Engineer: The target is the putative non-heme bromoperoxidase BpoC from a Candidatus Lokiarchaeota archaeon. Its site combines greasy helix surfaces with a strand whose backbone needs hydrogen-bond partners. How does a 63-residue minibinder satisfy both?

The target sequence is MAEDYADLIRKTFNFPVNIMGTSTGGQIAQYLAADHPDVVKKLILISTAYRLSEEGAKIEKKAADYFKQAKYGKSMTAITDMVYSTRFLKAIVNPLILLFGRKFIGDVEYPNDFLNEIQGDREMNFINRLKDIKASTLVLSGAQDIGYTAEDVKKTAEGIPNAQLKLYENYGHNLFMRNRKEVIIDMLDFLSG

The starting binder, our first working design, is MTLYPRLQSEGGANIVVYLIDKEHPETFGDIDGEDAVEIEIEDIDPDDPDYELIVVIDPFYRR

In silico complex, binder last:
């Protein structure tokens, strides 16, 4: 996975470039930055960590299982009923919506291939590779995030040699969608430094 | 202004390229805004001092 991203970046840009990843994209961004430090100038990790919590993995698995059955209402309800707020639904569902695109109820020929790929990301534990991330890194996360917990986010920033961390006390997994202006300002301050 | 090309490799790697407008950072990612402009990757000037180029990893995009 990370090799394909590195190849795409090397073909497309005068590398290194600034890289951002959120949630699952942030886990991939960690692999990219550790395995291919030559393509990453500065790294921004939002609402992500070196692992997904056990609670987050259970919620995502439950929602994914309903999604595989084309029970999209139950998939959303499982997330909403089991999660702190309805806005967490957007943070979890948006990646799934983007993955399936015009994913629609009905004729999905190979739904399991995407869900298995997402399950692999839920099994990630990157704690021993964080030291290989050489890029100057900014880690931004909501302190109330149950999928990427404040504890795991702190460990992520602590494991990366050149990292800054900001925890937003009143936000969860949907930090970027809910606190957009402040997050963008913090990103630009970091990128300019 | 939001300038946004999206790129995908044959291996399924998927990125979105944004130019963050330093004077109007609030427009970042707002592709529905009045100032949003879709551009070709070839037209990006990565050295334009008015913008910060950022590559966003978006693993869930498919063709």
């Amino acid at each position: 996975m990370a090799e394909d991203y590195a190849d795409l970046i090397r073909k497309t840009f005068n590398f290194p470039v600034n890289i951002m990843g959120t949630s699952t994209g942030g886990q991939i961004a960690q692999y990219l930055a550790a395995d291919h430090p030559d393509v990453v100038k500065k790294l921004i990790l939002i609402s992500t960590a070196y692992r997904l919590s056990e609670e987050g993995a259970k919620i995502e698995k439950k929602a994914a299982d309903y999604f595989k059955q084309a029970k999209y209402g139950k998939s959303m309800t499982a997330i909403t009923d089991m999660v702190y707020s309805t806005r967490f639904l957007k943070a979890i569902v948006n990646p799934l919506i983007l993955l399936f695109g015009r994913k629609f109820i009905g004729d999905v020929e190979y739904p399991n291939d995407f869900l298995n790929e997402i399950q692999g990301d839920r099994e990630m534990n990157f704690i021993n590779r964080l030291k290989d991330i050489k890029a100057s890194t900014l880690v931004l996360s909501g302190a109330q995030d149950i999928g990427y917990t404040a504890e795991d986010v702190k460990k992520t920033a602590e494991g990366i040699p050149n990292a800054q961390l900001k925890l937003y006390e009143n936000y969860g997994h949907n930090l970027f969608m809910r606190n957009r202006k402040e997050v963008i300002i913090d990103m630009l301050d970091f990128l300019s430094g | 202004m939001t300038l946004y090309p999206r790129l995908q490799s044959e291996g399924g790697a998927n990125i979105v390229v944004y130019l963050i407008d330093k004077e109007h950072p609030e427009t970042f990612g707002d592709i529905d805004g009045e100032d949003a402009v879709e551009i070709e990757i070839e037209d990006i000037d990565p050295d334009d001092p008015d913008y910060e180029l950022i590559v966003v990893i978006d693993p869930f995009y498919r063709r």

Analyst: The binder's fourth strand pairs with target Asn18 and Met20, while its second strand and loops cover the surrounding helices. All structures and binding changes here are computed, not measured.

Engineer: Evaluate the effect of arginine 63 to asparagine on affinity.

Analyst: No discernible effect is predicted. Neither residue at the binder's tip keeps a steady contact with the target, so there is little to lose, although binder Phe60 picks up target Glu117. We keep the working design.

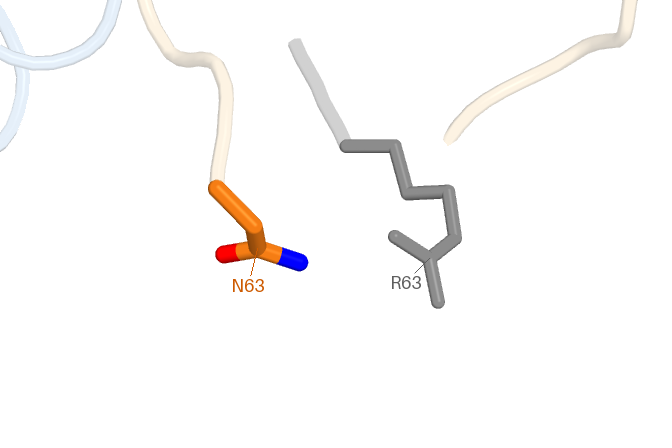
Arginine 63 to asparagine, with the old side chain gray and the new one orange; target residues, blue in these close-ups, are too distant to appear here. Throughout, dashed lines are the polar contacts of just the one model drawn; only those that persist from model to model count as bonds in the text.

Engineer: Can I order phenylalanine 60 to valine without worrying about losing binding?

Analyst: Yes, predicted binding holds steady. The ring rests on target Thr24 and Ile118, whereas valine only grazes Leu99 and Glu117. That loop packing seems dispensable, but with no gain, Phe60 stays.

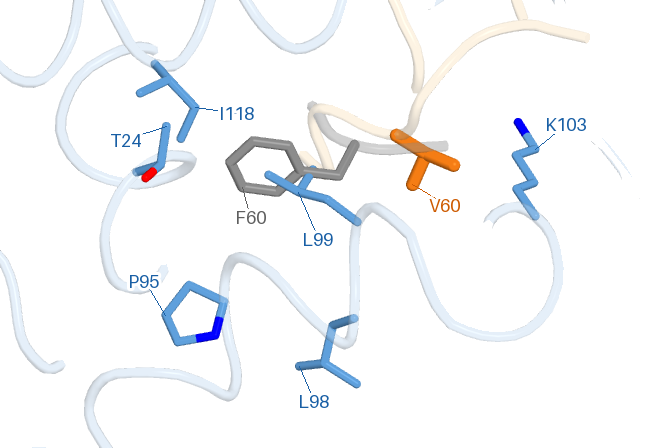
Phenylalanine 60 to valine, with target Thr24, Leu99 and Ile118.

Engineer: Compare the working design with a variant carrying alanine 13 to glycine, isoleucine 15 to leucine and histidine 24 to asparagine. Which binds more tightly?

Analyst: Neither; they look equivalent in the predictions. On the second strand, glycine gives up most of alanine's packing against target Asp4 and Tyr5. Leucine keeps target Tyr5 and Leu8 but loses Phe13, which binder Leu7 now reaches, perhaps compensating. Position 24 stays off the interface. None is adopted.

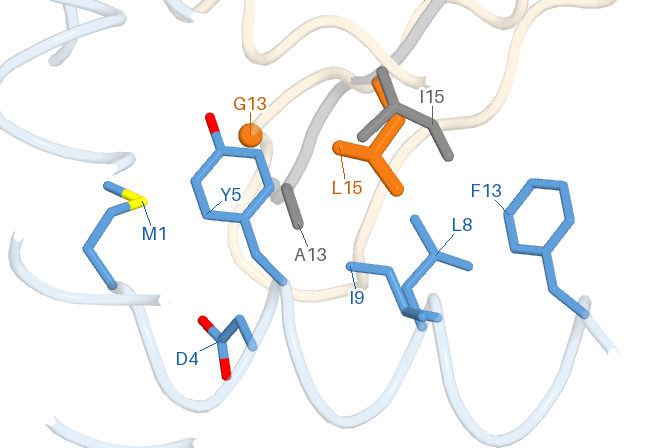
Isoleucine 15 to leucine and alanine 13 to glycine, near target Asp4, Tyr5, Leu8 and Phe13.

Engineer: Does combining leucine 7 to asparagine, proline 25 to tryptophan and arginine 62 to tryptophan weaken binding?

Analyst: Yes, in the model it does. Polar asparagine abandons the first strand's contact with target Leu8 and Thr12. Binder Trp25 adds target Ile185, and Trp62 finds Met76, Phe104 and Ile105, but the binder shifts and its Phe28 loses target Met20, Phe176 and Arg180. The new contacts apparently cannot repay those losses, though no single change can be blamed.

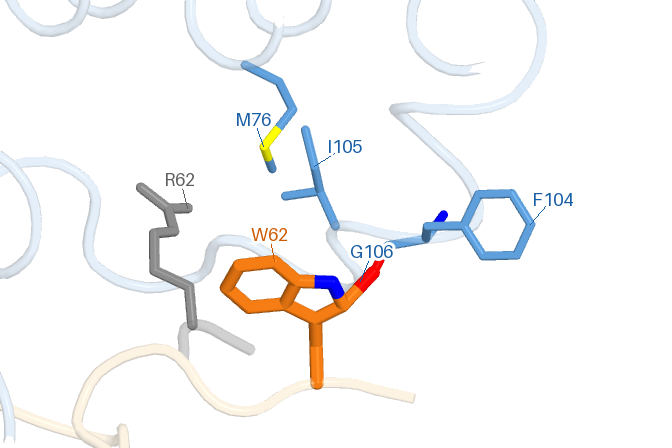
Arginine 62 to tryptophan near target Met76, Phe104 and Ile105, with the old binder laid onto the new pose.

Engineer: Is a variant with serine 9 to tryptophan, isoleucine 54 to aspartate and aspartate 58 to methionine better, worse or the same?

Analyst: Far worse, by prediction, with no reliable placement of the binder. Binder Ser9 and Asp58 only skim the target, while Ile54, on the pairing strand, lies against target Asn18 and Met20. Burying a charge there is a plausible cause, but the other changes could contribute.

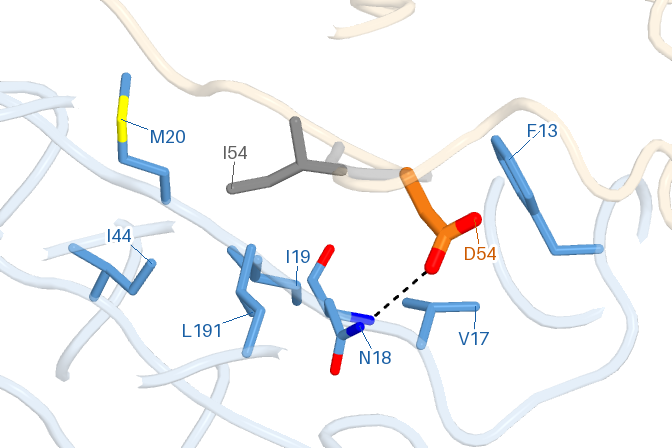
Isoleucine 54 to aspartate, with target Asn18, Met20, Ile44 and Leu191.

Engineer: Assuming phenylalanine 60 to methionine were built, would it beat the working design?

Analyst: Probably not; they are expected to be even. Flexible methionine loses target Thr24 and Ile118 and settles on nothing else. As with valine, the ring appears to contribute little. The working design stands.

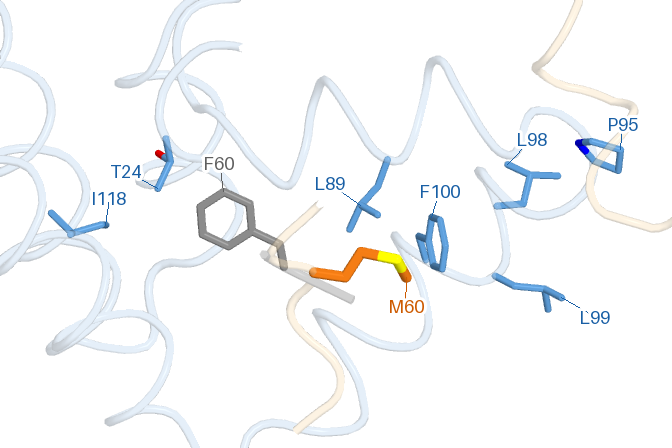
Phenylalanine 60 to methionine, with target Thr24, Leu99 and Ile118.

Engineer: How does isoleucine 57 to glutamate affect affinity?

Analyst: Predicted affinity decreases. Binder Ile57 bonds to the backbone of target Met20 and fills a pocket formed by Tyr5, Ile19, Gly25 and Ile28. With glutamate, the model finds no convincing complex. A carboxylate would probably have to shed water there without finding a compensating charge.

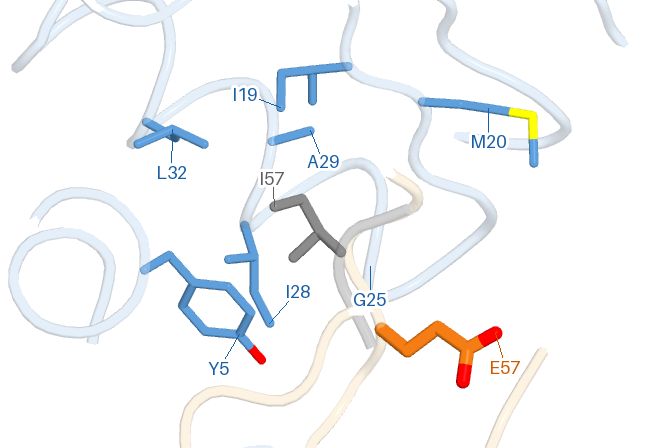
Isoleucine 57 to glutamate, with target Tyr5, Ile19, Gly25 and Ile28.

Engineer: Can I safely order isoleucine 15 to alanine, isoleucine 54 to threonine and tyrosine 61 to lysine together?

Analyst: No, predicted binding drops, and the binder's position becomes uncertain. Its Ile15 covers target Tyr5, Leu8 and Phe13, and its Ile54 covers Met20, while Tyr61 has no lasting contact. Shrinking both isoleucines likely removes too much nonpolar surface, though their shares cannot be separated.

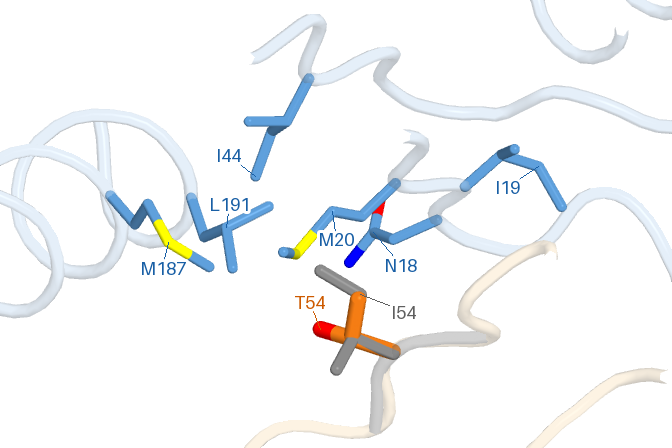
Isoleucine 54 to threonine, with target Asn18, Met20 and Leu191.

Engineer: Which binds more tightly, the aspartate 30 to threonine variant or the working design?

Analyst: Neither, in the model. Both loop residues merely brush target Arg180, suggesting that the aspartate's charge does little. Binder Ile41 also slips off target Phe13 without evident cost. We retain Asp30.

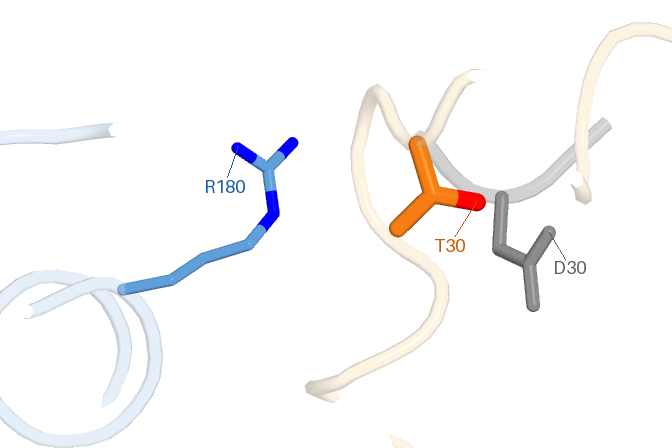
Aspartate 30 to threonine, beside target Arg180.

Engineer: Does isoleucine 54 to glutamate weaken binding?

Analyst: Yes, that is the prediction. Glutamate still touches target Asn18 and hydrogen-bonds to the Met20 backbone, but no longer packs against that methionine. Nearby, binder Leu53 loses its backbone bond to target Asn18, and binder Glu52 leaves target Leu191. This isolated change suggests that a hydrogen bond is poor payment for nonpolar packing here, consistent with the aspartate and threonine variants.

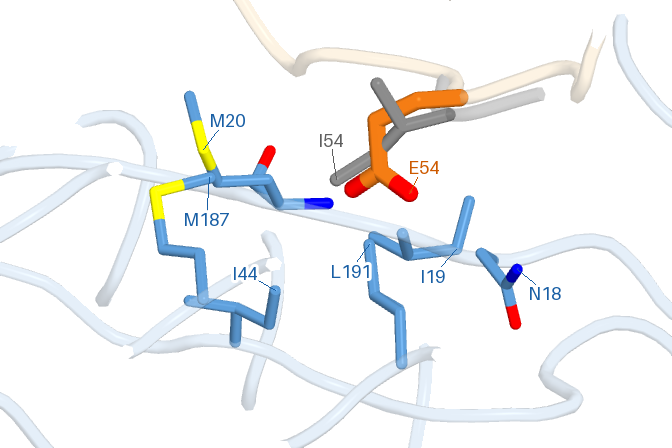
Isoleucine 54 to glutamate, with target Asn18, Met20 and Leu191.

Engineer: Is valine 16 to isoleucine, with isoleucine 31 to glutamate and isoleucine 54 to leucine, better, worse or the same?

Analyst: The same, as modelled. Leucine preserves the contacts with target Asn18 and Met20, fitting a need for hydrophobic bulk. Position 16 stays clear of the target. In a loop, binder Glu31 forms a salt bridge with target Arg180, but binder Phe28 loses Arg180, Met20 and Phe176, so the effects may cancel. Nothing carries forward.

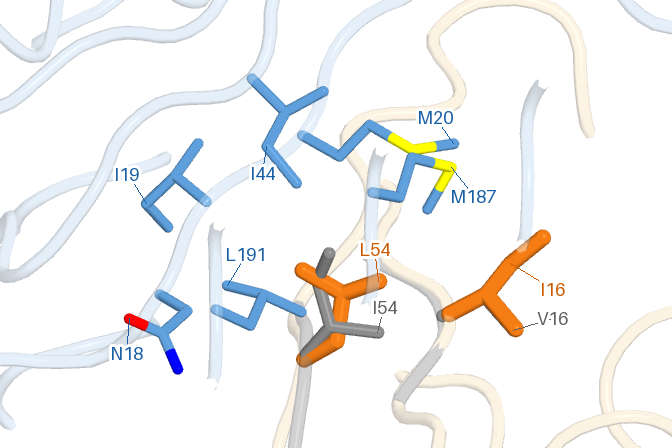
Isoleucine 54 to leucine and valine 16 to isoleucine, with target Asn18, Met20 and Leu191.

Engineer: Would a variant with proline 5 to lysine, valine 16 to isoleucine and glutamate 52 to glutamine beat the working design?

Analyst: Most likely, yes: predicted binding improves, and this becomes the working design. On the pairing strand, neutral Gln52 keeps target Leu191, leaves Leu188 and hydrogen-bonds to Asn18. Binder Lys5 and Ile16 make no steady contact, but neighboring Arg6 now engages target Leu8 and Lys11, while binder Leu7 and Phe28 lose some contacts. Removing a charge beside leucines may help, as may replacing a proline in the first strand; neither is isolated.

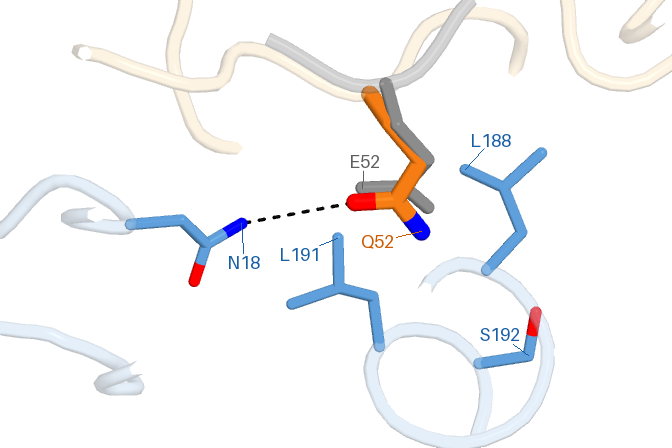
Glutamate 52 to glutamine, with target Asn18, Leu188 and Leu191.

Engineer: Evaluate asparagine 14 to leucine, phenylalanine 28 to leucine and leucine 53 to isoleucine together.

Analyst: Computed affinity is about unchanged, so none is kept. Binder Leu28 still covers target Ile184 and Met187 and bonds through the backbone to Arg180. Positions 14 and 53 lose their backbone bonds to target Tyr5 and Asn18, respectively. The binder shifts, trading its Arg6 contacts for packing through Leu7, Ser9 and Pro25, which may offset the losses.

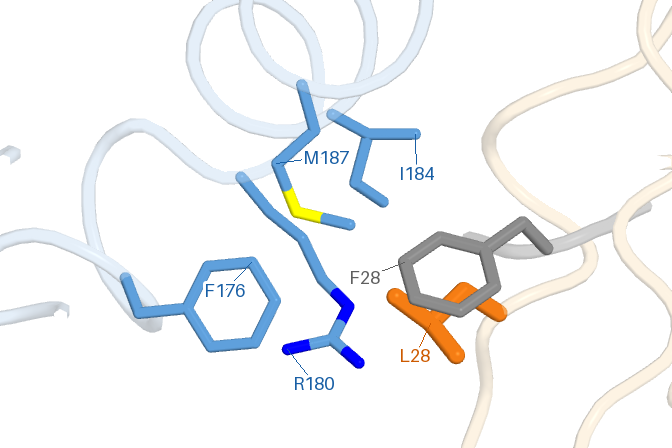
Phenylalanine 28 to leucine, with target Phe176, Arg180, Ile184 and Met187.

Engineer: Can I order aspartate 47 to tyrosine without losing binding?

Analyst: No, binding is expected to drop. This loop aspartate forms a salt bridge with target Lys41, whereas tyrosine only grazes Asn14, Pro16 and Lys41. Binder Pro46 also loses its backbone bond to that lysine. Here the charge has a partner, which probably explains why a ring cannot replace it.

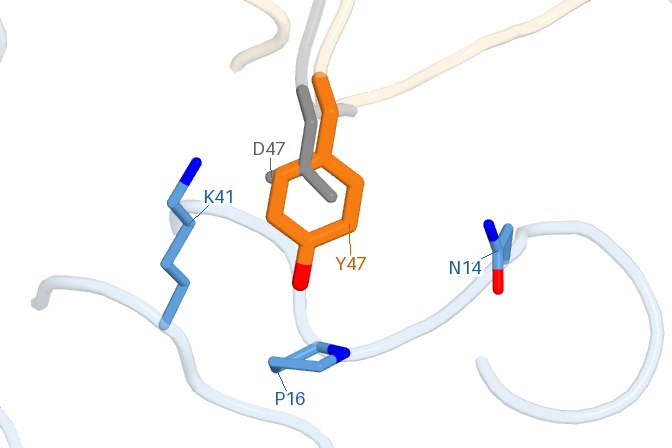
Aspartate 47 to tyrosine, with target Asn14, Pro16 and Lys41.

Engineer: Compare glycine 12 to methionine, alanine 13 to phenylalanine and isoleucine 57 to leucine, combined, with the working design.

Analyst: They look equivalent in the model, so the working design stays. The larger residues at binder positions 12 and 13 find no steady contact, giving up alanine's hold on target Asp4, Tyr5 and Leu8. Binder Leu57 keeps the backbone pairing and packs against target Tyr5, Ile19, Ile28 and Ala29. That pocket seems to accept another aliphatic shape, unlike glutamate.

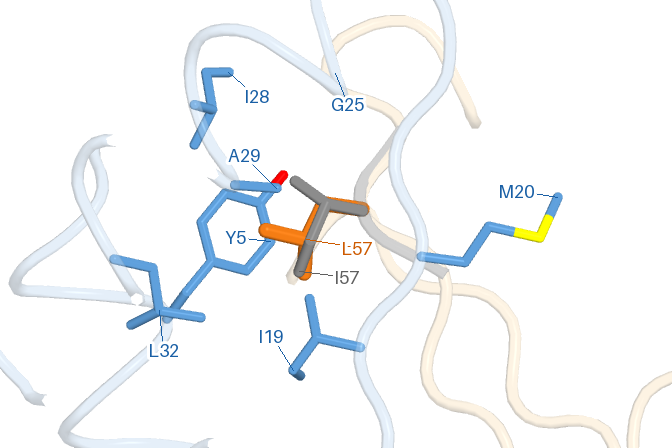
Isoleucine 57 to leucine, with target Tyr5, Ile19, Ile28 and Ala29.

Engineer: Does asparagine 14 to serine weaken binding?

Analyst: No, it is predicted to strengthen it, and Ser14 joins the working design. Both residues make the same backbone bond to target Tyr5, so local contacts do not explain the gain. Elsewhere, binder Leu7 regains target Thr12, Phe28 regains Met20 and Glu26 bonds to Arg180, while binder Arg6 lets go. The smaller side chain may allow a slightly different seating.

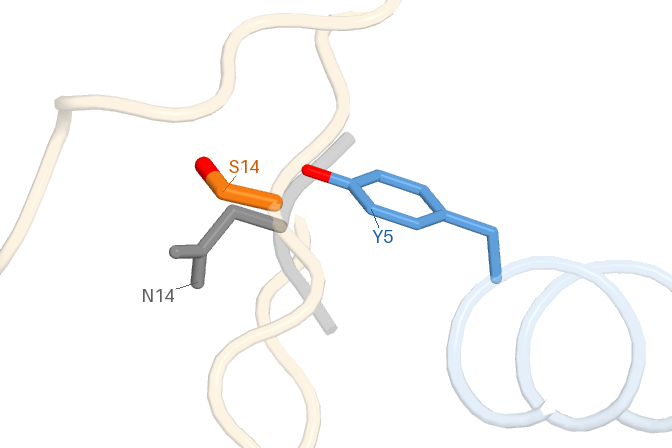
Asparagine 14 to serine, beside target Tyr5.

Engineer: Is a variant with glutamate 26 to tyrosine, aspartate 58 to tryptophan and phenylalanine 60 to leucine better, worse or the same?

Analyst: Better, by prediction, and these loop changes all carry forward. Binder Tyr26 keeps the backbone bond to target Arg180 and adds packing on Lys181, Ile184 and Ile185. Where aspartate only skimmed target Tyr5, Trp58 covers Met20, Thr22 and Phe176. Leu60 keeps target Phe114, trades Thr24 for Asp113 and bonds through the backbone to Glu117. Binder Ile57 extends the strand pairing to target Thr22, though it and Pro59 lose some packing. Exchanging acids for rings over nonpolar surface plausibly helps, but the credit belongs to the set.

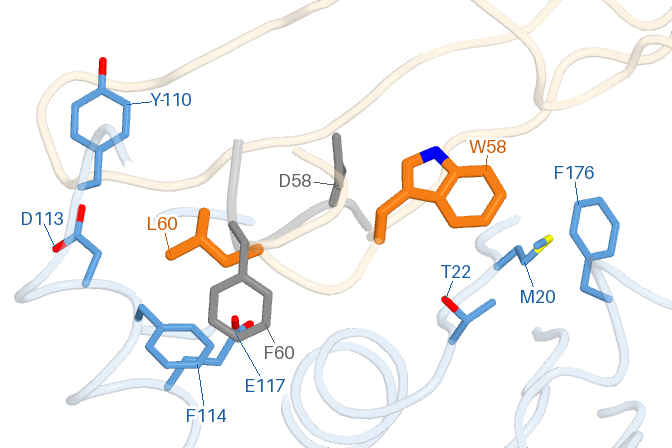
Phenylalanine 60 to leucine and aspartate 58 to tryptophan, with target Met20, Thr22, Phe114, Glu117 and Phe176.

Engineer: Which design comes out best overall?

Analyst: This one, which carries Lys5, Ser14, Ile16, Tyr26, Gln52, Trp58 and Leu60. It is predicted to bind far better than the start, with a confidently modelled interface.

Its sequence is MTLYKRLQSEGGASIIVYLIDKEHPYTFGDIDGEDAVEIEIEDIDPDDPDYQLIVVIWPLYRR

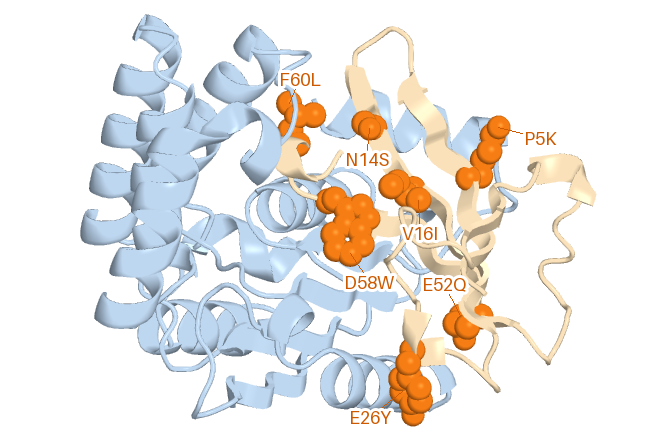
The final complex, with the target pale blue, the binder pale orange and side chains that differ from the start as orange spheres.

Engineer: What does this target want from a binder?

Analyst: The predictions favor a strand that pairs through binder Val55 and Ile57 with target Asn18, Met20 and Thr22, with isoleucine or leucine at binder positions 54 and 57. Around it, they favor nonpolar residues at 7 and 15 against the target's first helix, and at 28 against Ile184 and Met187. Serine at 14 helps on its own, while Gln52, Tyr26 and Trp58 are supported only in combinations. Position 60 tolerates several hydrophobic residues.

They disfavor acids at 54 and 57, shrinking positions 15 and 54 together, and losing the salt bridge between binder Asp47 and target Lys41. Added bulk is no guarantee: it looks most useful where it covers nearby nonpolar surface and leaves the strand pairing intact.